Student: The target is shikimate kinase from Anseongella ginsenosidimutans: MIGYMGAGKTTLGKPLAQQLALPFIDMDTVLEEREGKTITNLFEELGESGFREKERDILRNGIFPDAFVMATGGGAPCFFDNMDWMNHKGVTMYLRAHPKEIARRLEHEREQRPLLRSIKKEDLEEVIGQRLAVREKFYLQAQLVMENNELTVEQLLEALQSYR

The starting design is a 68-residue minibinder: QESWFERLVRLFDDEELMLFARIFFRNNPDRELRREFADDMIAAVRRSDISDVRRERLIRRFRAMRAQ

The two are predicted to dock like this:
């Protein structure tokens, strides 16, 4: 499961794993447990280069079940040959979500404060769009690209069955 | 309870946070509104469960923006 934050990797990935009778693995959680630190703290302590090496190491050398569903960190596909490695080891699925949809999900729990009324959803869309433009060339290397406009677990299962 | 700004600090990396701030400043020329935004971001960063290094760096960056 590949995609930007808020693309639905966990929301769809957990039910998908349940339907397949497989473990669900959040790559960021595994990395935090192994290092005893948050992703944010690891990034700050090691810098981006050092963090990405830890990320590659867990992806390549981590101890995982024989079969599982994994949600990757949003940056993991963008570094080294991680996309090539994942494509050779399993089935990769990019949950493609438009910046407008991701921004809508982030806005959902916004407080009712005067300052927050001055923040427009278009501002979040712009941040997400600019960051996604850099990353999406890596995400599109996935074997399955799913347009996540109200995507369902059943649609993910159908795509996986068709691919196999 | 986590405020919306604290949630953004948790979810965005430093480049995304600073890009968001620059876009907000671009779209809102009112200096008092920009200062209020910067102060609220600083407060959220102080309350966030992040490294001391990241906290200090983000506060310094938002203070520099506030001075503009």
């Amino acid at each position: 499961m590949i995609g930007y934050m808020g693309a639905g990797k966990t929301t769809l990935g957990k039910p998908l794993a349940q339907q397949l009778a497989l473990p669900f693995i959040d790559m960021d959680t595994v990395l935090e447990e192994r290092e005893g630190k948050t992703i944010t703290n690891l990034f700050e302590e090691l810098g981006e280069s050092g963090f990405r090496e830890k990320e590659r190491d867990i992806l390549r050398n981590g101890i995982f079940p024989d079969a599982f569903v994994m949600a990757t960190g949003g940056g993991a596909p963008c570094f080294f040959d991680n996309m090539d490695w994942m494509n050779h080891k399993g089935v990769t699925m990019y949950l493609r979500a438009h910046p407008k949809e991701i921004a809508r999900r982030l806005e959902h729990e916004r407080e009712q404060r005067p300052l927050l009324r001055s923040i427009k959803k278009e501002d979040l869309e712009e941040v997400i769009g600019q960051r996604l433009a850099v990353r999406e060339k890596f995400y599109l290397q996935a074997q399955l690209v799913m347009e996540n406009n109200e995507l369902t677990v059943e649609q993910l299962l159908e795509a996986l069955q068709s691919y196999r | 309870q986590e405020s919306w700004f604290e949630r953004l600090v948790r979810l965005f990396d430093d480049e995304e946070l600073m890009l968001f701030a620059r876009i907000f400043f671009r779209n809102n020329p009112d200096r008092e509104l920009r200062r209020e935004f910067a102060d609220d971001m600083i407060a959220a960063v102080r309350r966030s469960d992040i490294s001391d290094v990241r906290r200090e760096r983000l506060i310094r960056r938002f203070r520099a923006m506030r001075a503009q």

What is the site like?

Tutor: It is mostly helical. Hydrophobic target residues, including Ile102, Leu106, Leu115, Ile119, Leu124 and Val127, lie among charged ones such as Glu101, Arg113, Arg131 and Arg135. All structures here, and all verdicts on binding, come from computation rather than measurement. The starting design cannot be placed reliably on the target.

Student: What does p.Arg54Ser do, in the binder's fourth helix?

Tutor: Predicted binding is stronger, making this the current lead. The binder now has a defined pose, with Ser54 just grazing target Thr40. So faint a contact hardly explains the gain; removing a long, charged side chain may matter more.

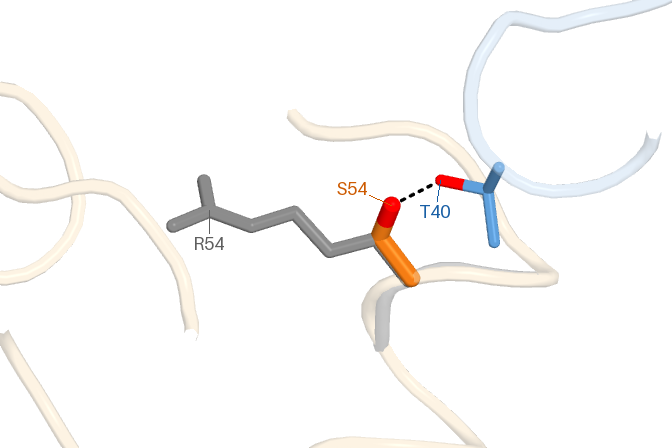
The p.Arg54Ser substitution beside target Thr40, with the old side chain gray, the new one orange and target residues blue. The close-ups each come from a single predicted structure, whose polar contacts are dashed; the discussion ignores those that don't recur across predictions.

Student: And p.Phe24Tyr, in the second helix?

Tutor: It is predicted to impair binding severely. Binder Phe24 rests against target Leu115, Ser118 and Ile119, whereas the variant has no dependable pose. The added hydroxyl probably suits this largely nonpolar patch poorly.

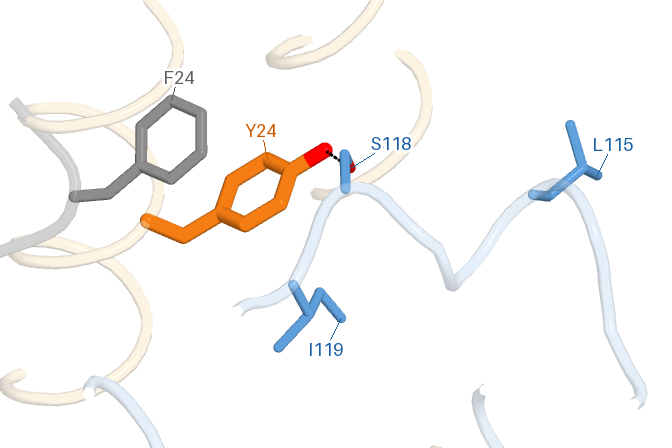
The p.Phe24Tyr substitution with target Leu115, Ser118 and Ile119.

Student: What about p.Trp4Leu, p.Phe12Asn and p.Glu15Val together?

Tutor: Predicted binding is much weaker, and the pose becomes uncertain. In the lead's first helix, Trp4 hydrogen-bonds to the target's Leu106 backbone and contacts His108, Ile119 and Leu124. Binder Phe12, in a loop, meets target Met5, Leu106, Leu124 and Val127, while binder Glu15 has no lasting partner. Losing two aromatic rings is the likely cost.

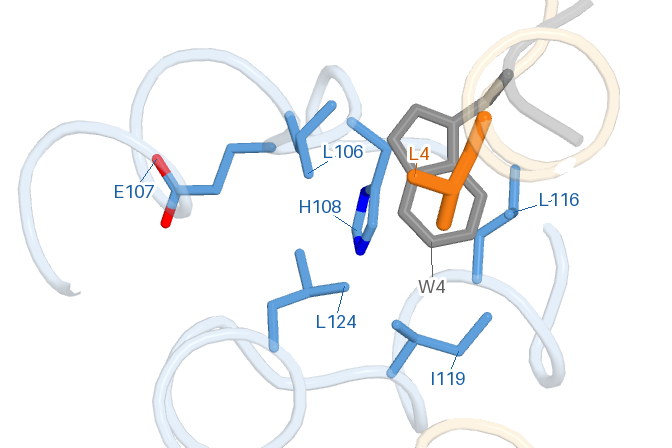
The p.Trp4Leu substitution near target Leu106, His108, Ile119 and Leu124.

Student: Suppose p.Trp4Leu comes with p.Phe20Leu, p.Ile23Val and p.Val53Arg.

Tutor: Predicted binding again weakens sharply, with no reliable placement. On the lead's second helix, Phe20 covers target Ile119, Asp123, Leu124 and Val127, and Ile23 lies against target Asp123, Glu126 and Val127. Binder Val53 touches target Glu44. Three hydrophobic side chains shrink at once, which may leave gaps.

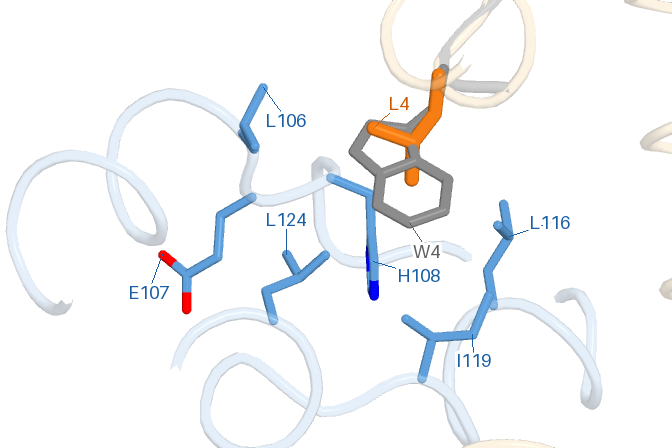
The p.Trp4Leu substitution among target Leu106, Leu116, Ile119 and Leu124.

Student: How does p.Glu36Ser fare alone, in the third helix?

Tutor: It is predicted to impair binding greatly. Binder Glu36 forms a salt bridge with target Arg113 and leans on Leu115; with serine, no clear pose emerges. Serine gives up the charge and also favors helices less, and this result cannot separate those effects.

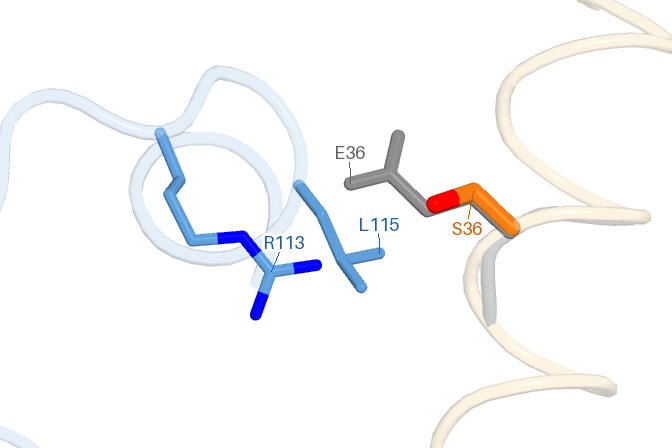
The p.Glu36Ser substitution with target Arg113 and Leu115.

Student: What of p.Trp4Leu, p.Phe5Ala, p.Phe20Leu and p.Phe24His?

Tutor: Predicted binding is far weaker, and the pose is unresolved. The lead's Phe5 sits against target Leu115, Leu116 and Ile119, so all four original rings touch target Ile119. Smaller or more polar replacements plausibly dismantle that hydrophobic cluster.

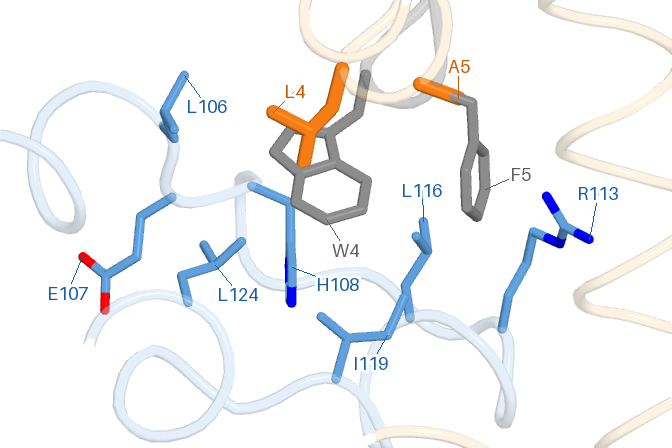
The p.Trp4Leu and p.Phe5Ala substitutions near target Leu106, Leu116 and Ile119.

Student: And p.Phe5Lys, p.Leu19Val and p.Arg57Leu?

Tutor: They are predicted to impair binding heavily, leaving no trustworthy pose. Lysine brings charge to a position facing the target's leucines. Binder Leu19 reaches target Val127 and Gln130, which a shorter valine might miss, while binder Arg57 only brushes target Glu44. The individual costs are unknown.

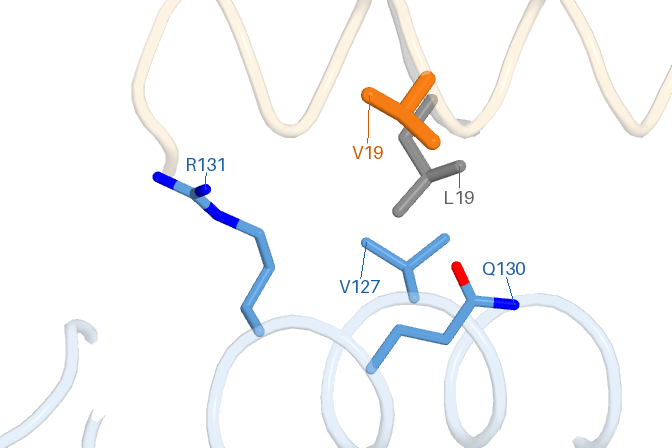
The p.Leu19Val substitution with target Val127, Gln130 and Arg131.

Student: What happens with p.Glu15Thr, p.Glu16Met and p.Asn28Phe?

Tutor: Predicted binding becomes much weaker, without a settled pose. Binder Glu16, in the second helix, hydrogen-bonds to target Tyr4 and contacts Val127 and Arg131. Binder Glu15 has no regular contact, and the loop residue Asn28 skims target Ser118. Removing two acids near a target arginine may be unfavorable.

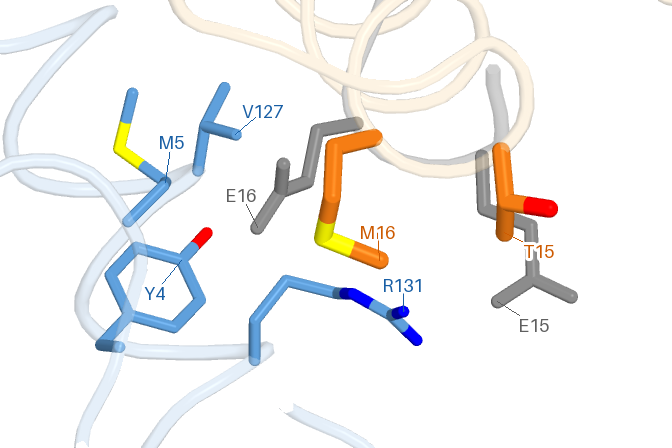
The p.Glu16Met and p.Glu15Thr substitutions near target Tyr4, Val127 and Arg131.

Student: How about p.Trp4Phe, p.Leu11Ile, p.Asp40Glu and p.Val53Ala?

Tutor: Predicted binding is much stronger, and all four enter the current lead. The pose shifts. Binder Phe4 lacks tryptophan's hydrogen bond but nestles among target Leu106, His108, Leu116, Ile119 and Leu124. Binder position 11 trades target Met5 for Ile102, Arg105 and Leu106, and its backbone hydrogen-bonds to target Gly8 and Arg131.

Binder Glu40 keeps aspartate's salt bridge to target Arg113, while position 53 leaves target Glu44 and lightly touches Asp26 and Thr29. Elsewhere, binder Asp13 loses a salt bridge to target Arg131. Better seating of the first helix could explain the gain, but no single substitution can be credited.

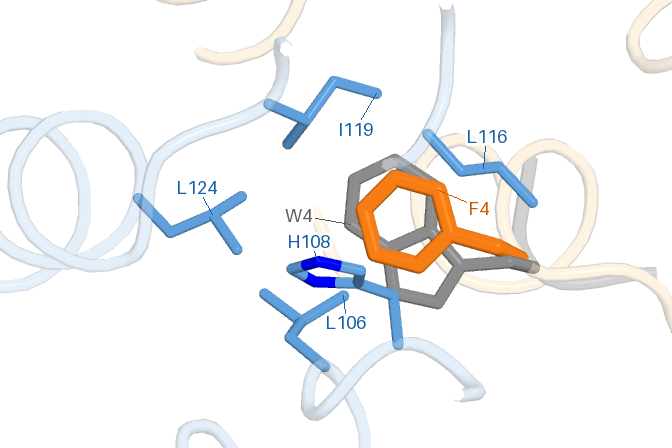
The p.Trp4Phe substitution with target Leu106, His108, Leu116, Ile119 and Leu124.

Student: From there, what do p.Gln1Ser, p.Phe4Leu, p.Ile11Leu and p.Leu33Thr do?

Tutor: They are predicted to impair binding markedly, and the pose is no longer clear. The lead's Gln1 has no consistent contact, but Phe4 and Ile11 make the packing just described, and Leu33 meets target Leu115. Leucine may fill the space at binder position 4 less well than a ring, though it never appears alone.

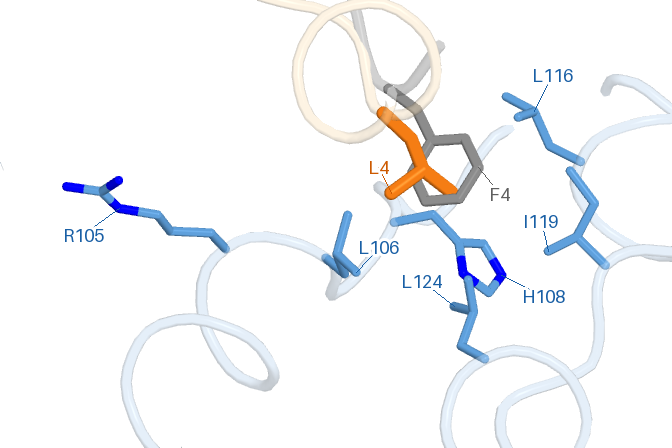
The p.Phe4Leu substitution near target Leu106, Leu116, Ile119 and Leu124.

Student: What about p.Leu19Met, p.Asn28His and p.Glu36Ala?

Tutor: Together they are predicted to improve binding, so this becomes the current lead. Binder Met19 keeps target Val127 and exchanges Gln130 for Glu126. Binder His28 presses against target Ser118 and hydrogen-bonds to its backbone, where asparagine hardly reached; that may contribute.

Binder Ala36 gives up the salt bridge to target Arg113, so that bridge is dispensable here, perhaps because binder Glu40 supplies another. Alanine also suits a helix better than serine does.

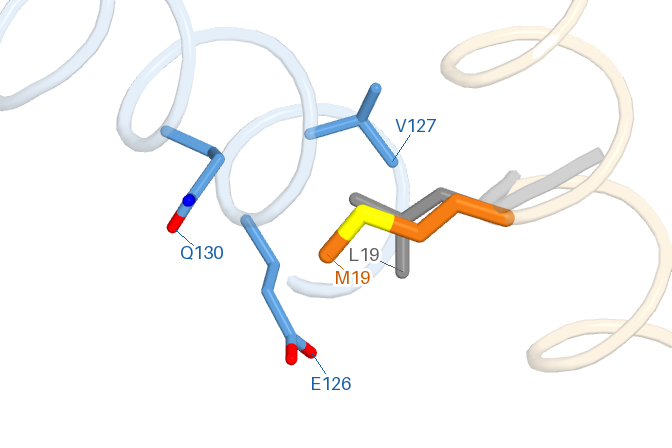
The p.Leu19Met substitution with target Glu126, Val127 and Gln130.

Student: And p.Glu2Asp, p.Phe4His, p.Val9Met and p.Leu33Glu?

Tutor: Predicted binding is far weaker, with no convincing pose. The lead's Phe4 now contacts target Ile102, Leu106, Leu116, Ile119 and Leu124, and its Leu33 meets target Leu115 and Ser118. Polar replacements probably suit both spots badly. Binder Glu2 and Val9 form backbone hydrogen bonds to target Arg105 and Lys9, respectively, which say little about side-chain preference.

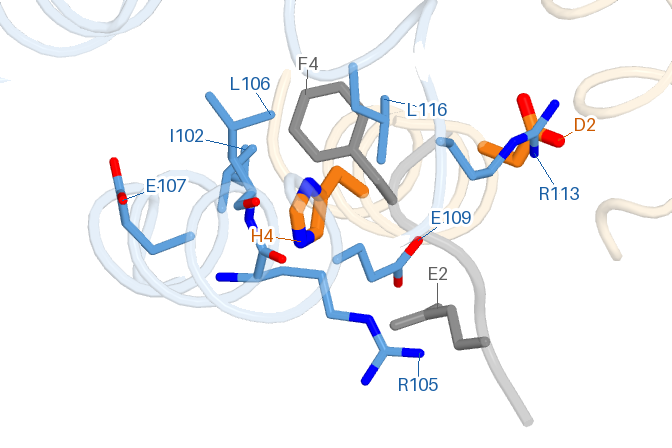
The p.Phe4His and p.Glu2Asp substitutions near target Ile102, Arg105, Leu106 and Leu116.

Student: What follows from p.Glu2Ser, p.Asp14Thr, p.Ser54Pro and p.Leu58Met?

Tutor: Predicted binding is weaker, although a pose persists. Binder Ser2 keeps the backbone bond to target Arg105, and the binder sheds two like-charge pairings, with target Glu101 and Asp28. However, binder position 58 loses its contact with target Lys9, and binder Arg10 loses a salt bridge to target Glu101. Pro54 only grazes target Thr10 and Asp26, and may distort the binder's fourth helix.

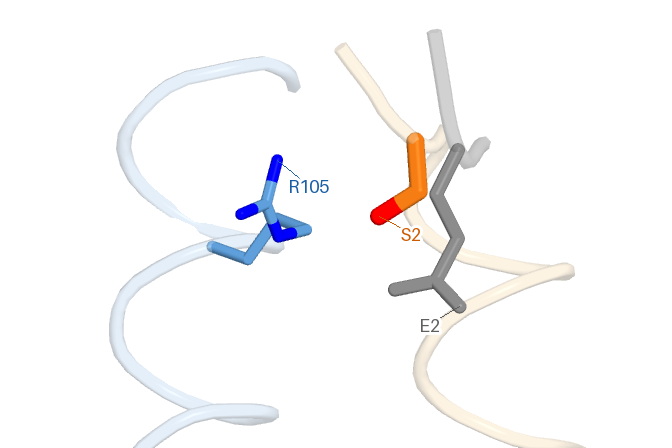
The p.Glu2Ser substitution beside target Arg105.

Student: How do p.Arg7Asn, p.Phe12Ile, p.Glu16Ile and p.Glu40Trp fare?

Tutor: They are predicted to impair binding substantially, and placement becomes unreliable. The lead's Arg7, Glu16 and Glu40 form salt bridges with target Glu101, Arg131 and Arg113, respectively, and no replacement carries a charge. Isoleucine may also fall short of binder Phe12's reach across target Ile102, Leu124, Val127 and Ile128.

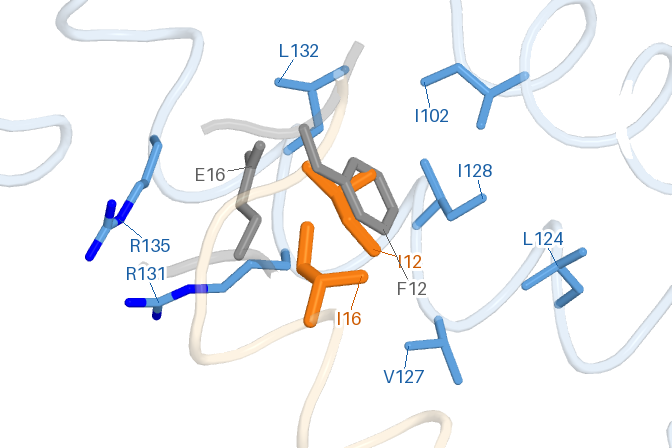
The p.Phe12Ile and p.Glu16Ile substitutions near target Ile102, Leu124, Val127 and Arg131.

Student: What about p.Asp13Thr, p.Glu15Trp and p.Ile23Leu?

Tutor: Predicted binding weakens greatly, and the pose is indeterminate. In this lead, Asp13 pairs with target Arg135, and Glu15 now pairs with target Arg52 and Arg135. Neutralizing both probably leaves those arginines poorly matched, though reshaping binder Ile23 against target Asp123 and Glu126 could contribute.

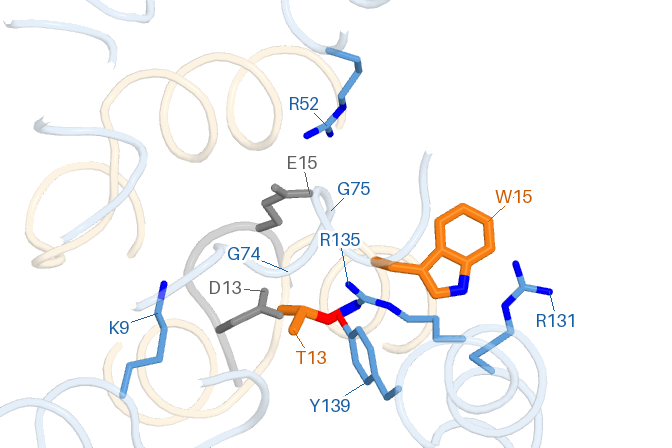
The p.Asp13Thr and p.Glu15Trp substitutions near target Arg52, Gly74 and Arg135.

Student: And p.Ile11Val, p.Glu16Asp, p.Phe20Leu and p.Leu58Phe?

Tutor: Predicted binding is much weaker, with no firm pose. The lead's Ile11 fits against target Ala97, Pro99, Glu101 and Ile102, Glu16 reaches target Arg131, and Phe20 covers target Ile119 and Leu124. Each gets smaller, suggesting that reach matters as well as chemistry, although binder position 58 also grows beside target Lys9.

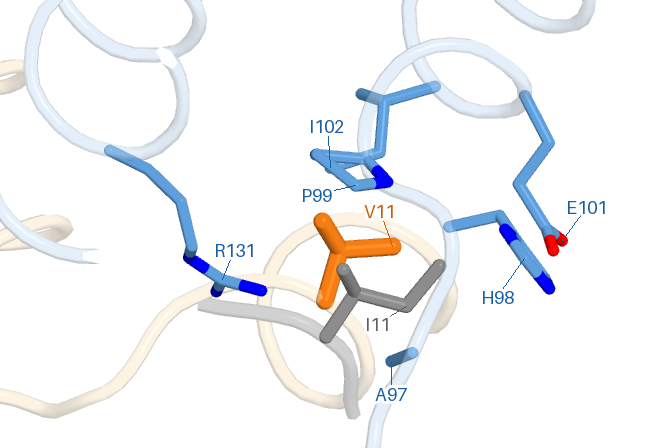
The p.Ile11Val substitution near target Ala97, Pro99, Glu101 and Ile102.

Student: Which design is best overall?

Tutor: The one carrying p.Trp4Phe, p.Leu11Ile, p.Leu19Met, p.Asn28His, p.Glu36Ala, p.Asp40Glu, p.Val53Ala and p.Arg54Ser. Its modelled interface is confident, and predicted binding is far stronger than at the start.

Its sequence is: QESFFERLVRIFDDEELMMFARIFFRNHPDRELRRAFADEMIAAVRRSDISDASRERLIRRFRAMRAQ

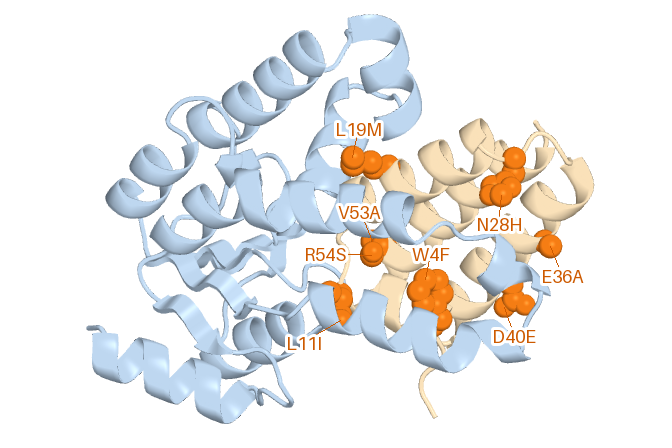
The whole final complex, with the target pale blue, the binder pale orange and side chains differing from the start as orange spheres.

Student: So what does this target want from a binder?

Tutor: The predictions favor a broad hydrophobic face. Binder Phe4, Phe5, Phe12, Phe20 and Phe24, supported by Ile11, Met19, Ile23 and Leu33, cover the target surface spanning Ile102, Leu106, Leu115, Leu116, Ile119, Leu124 and Val127.

Around that face, they favor complementary charges: acids at binder positions 13, 15, 16 and 40 for target Arg52, Arg113, Arg131 and Arg135, and arginines at binder positions 7 and 10 for target Glu101. The best design also pairs its Arg57 and Arg60 with target Asp26 and Glu32, and its His28 with the target's Ser118 backbone.

They disfavor smaller or more polar residues in the hydrophobic face, and removal of the acids at binder positions 13, 15 and 16. Most of this is inferred from grouped substitutions. The single changes, each in its own background, favor serine over arginine at binder position 54 and argue against tyrosine at 24 and serine at 36.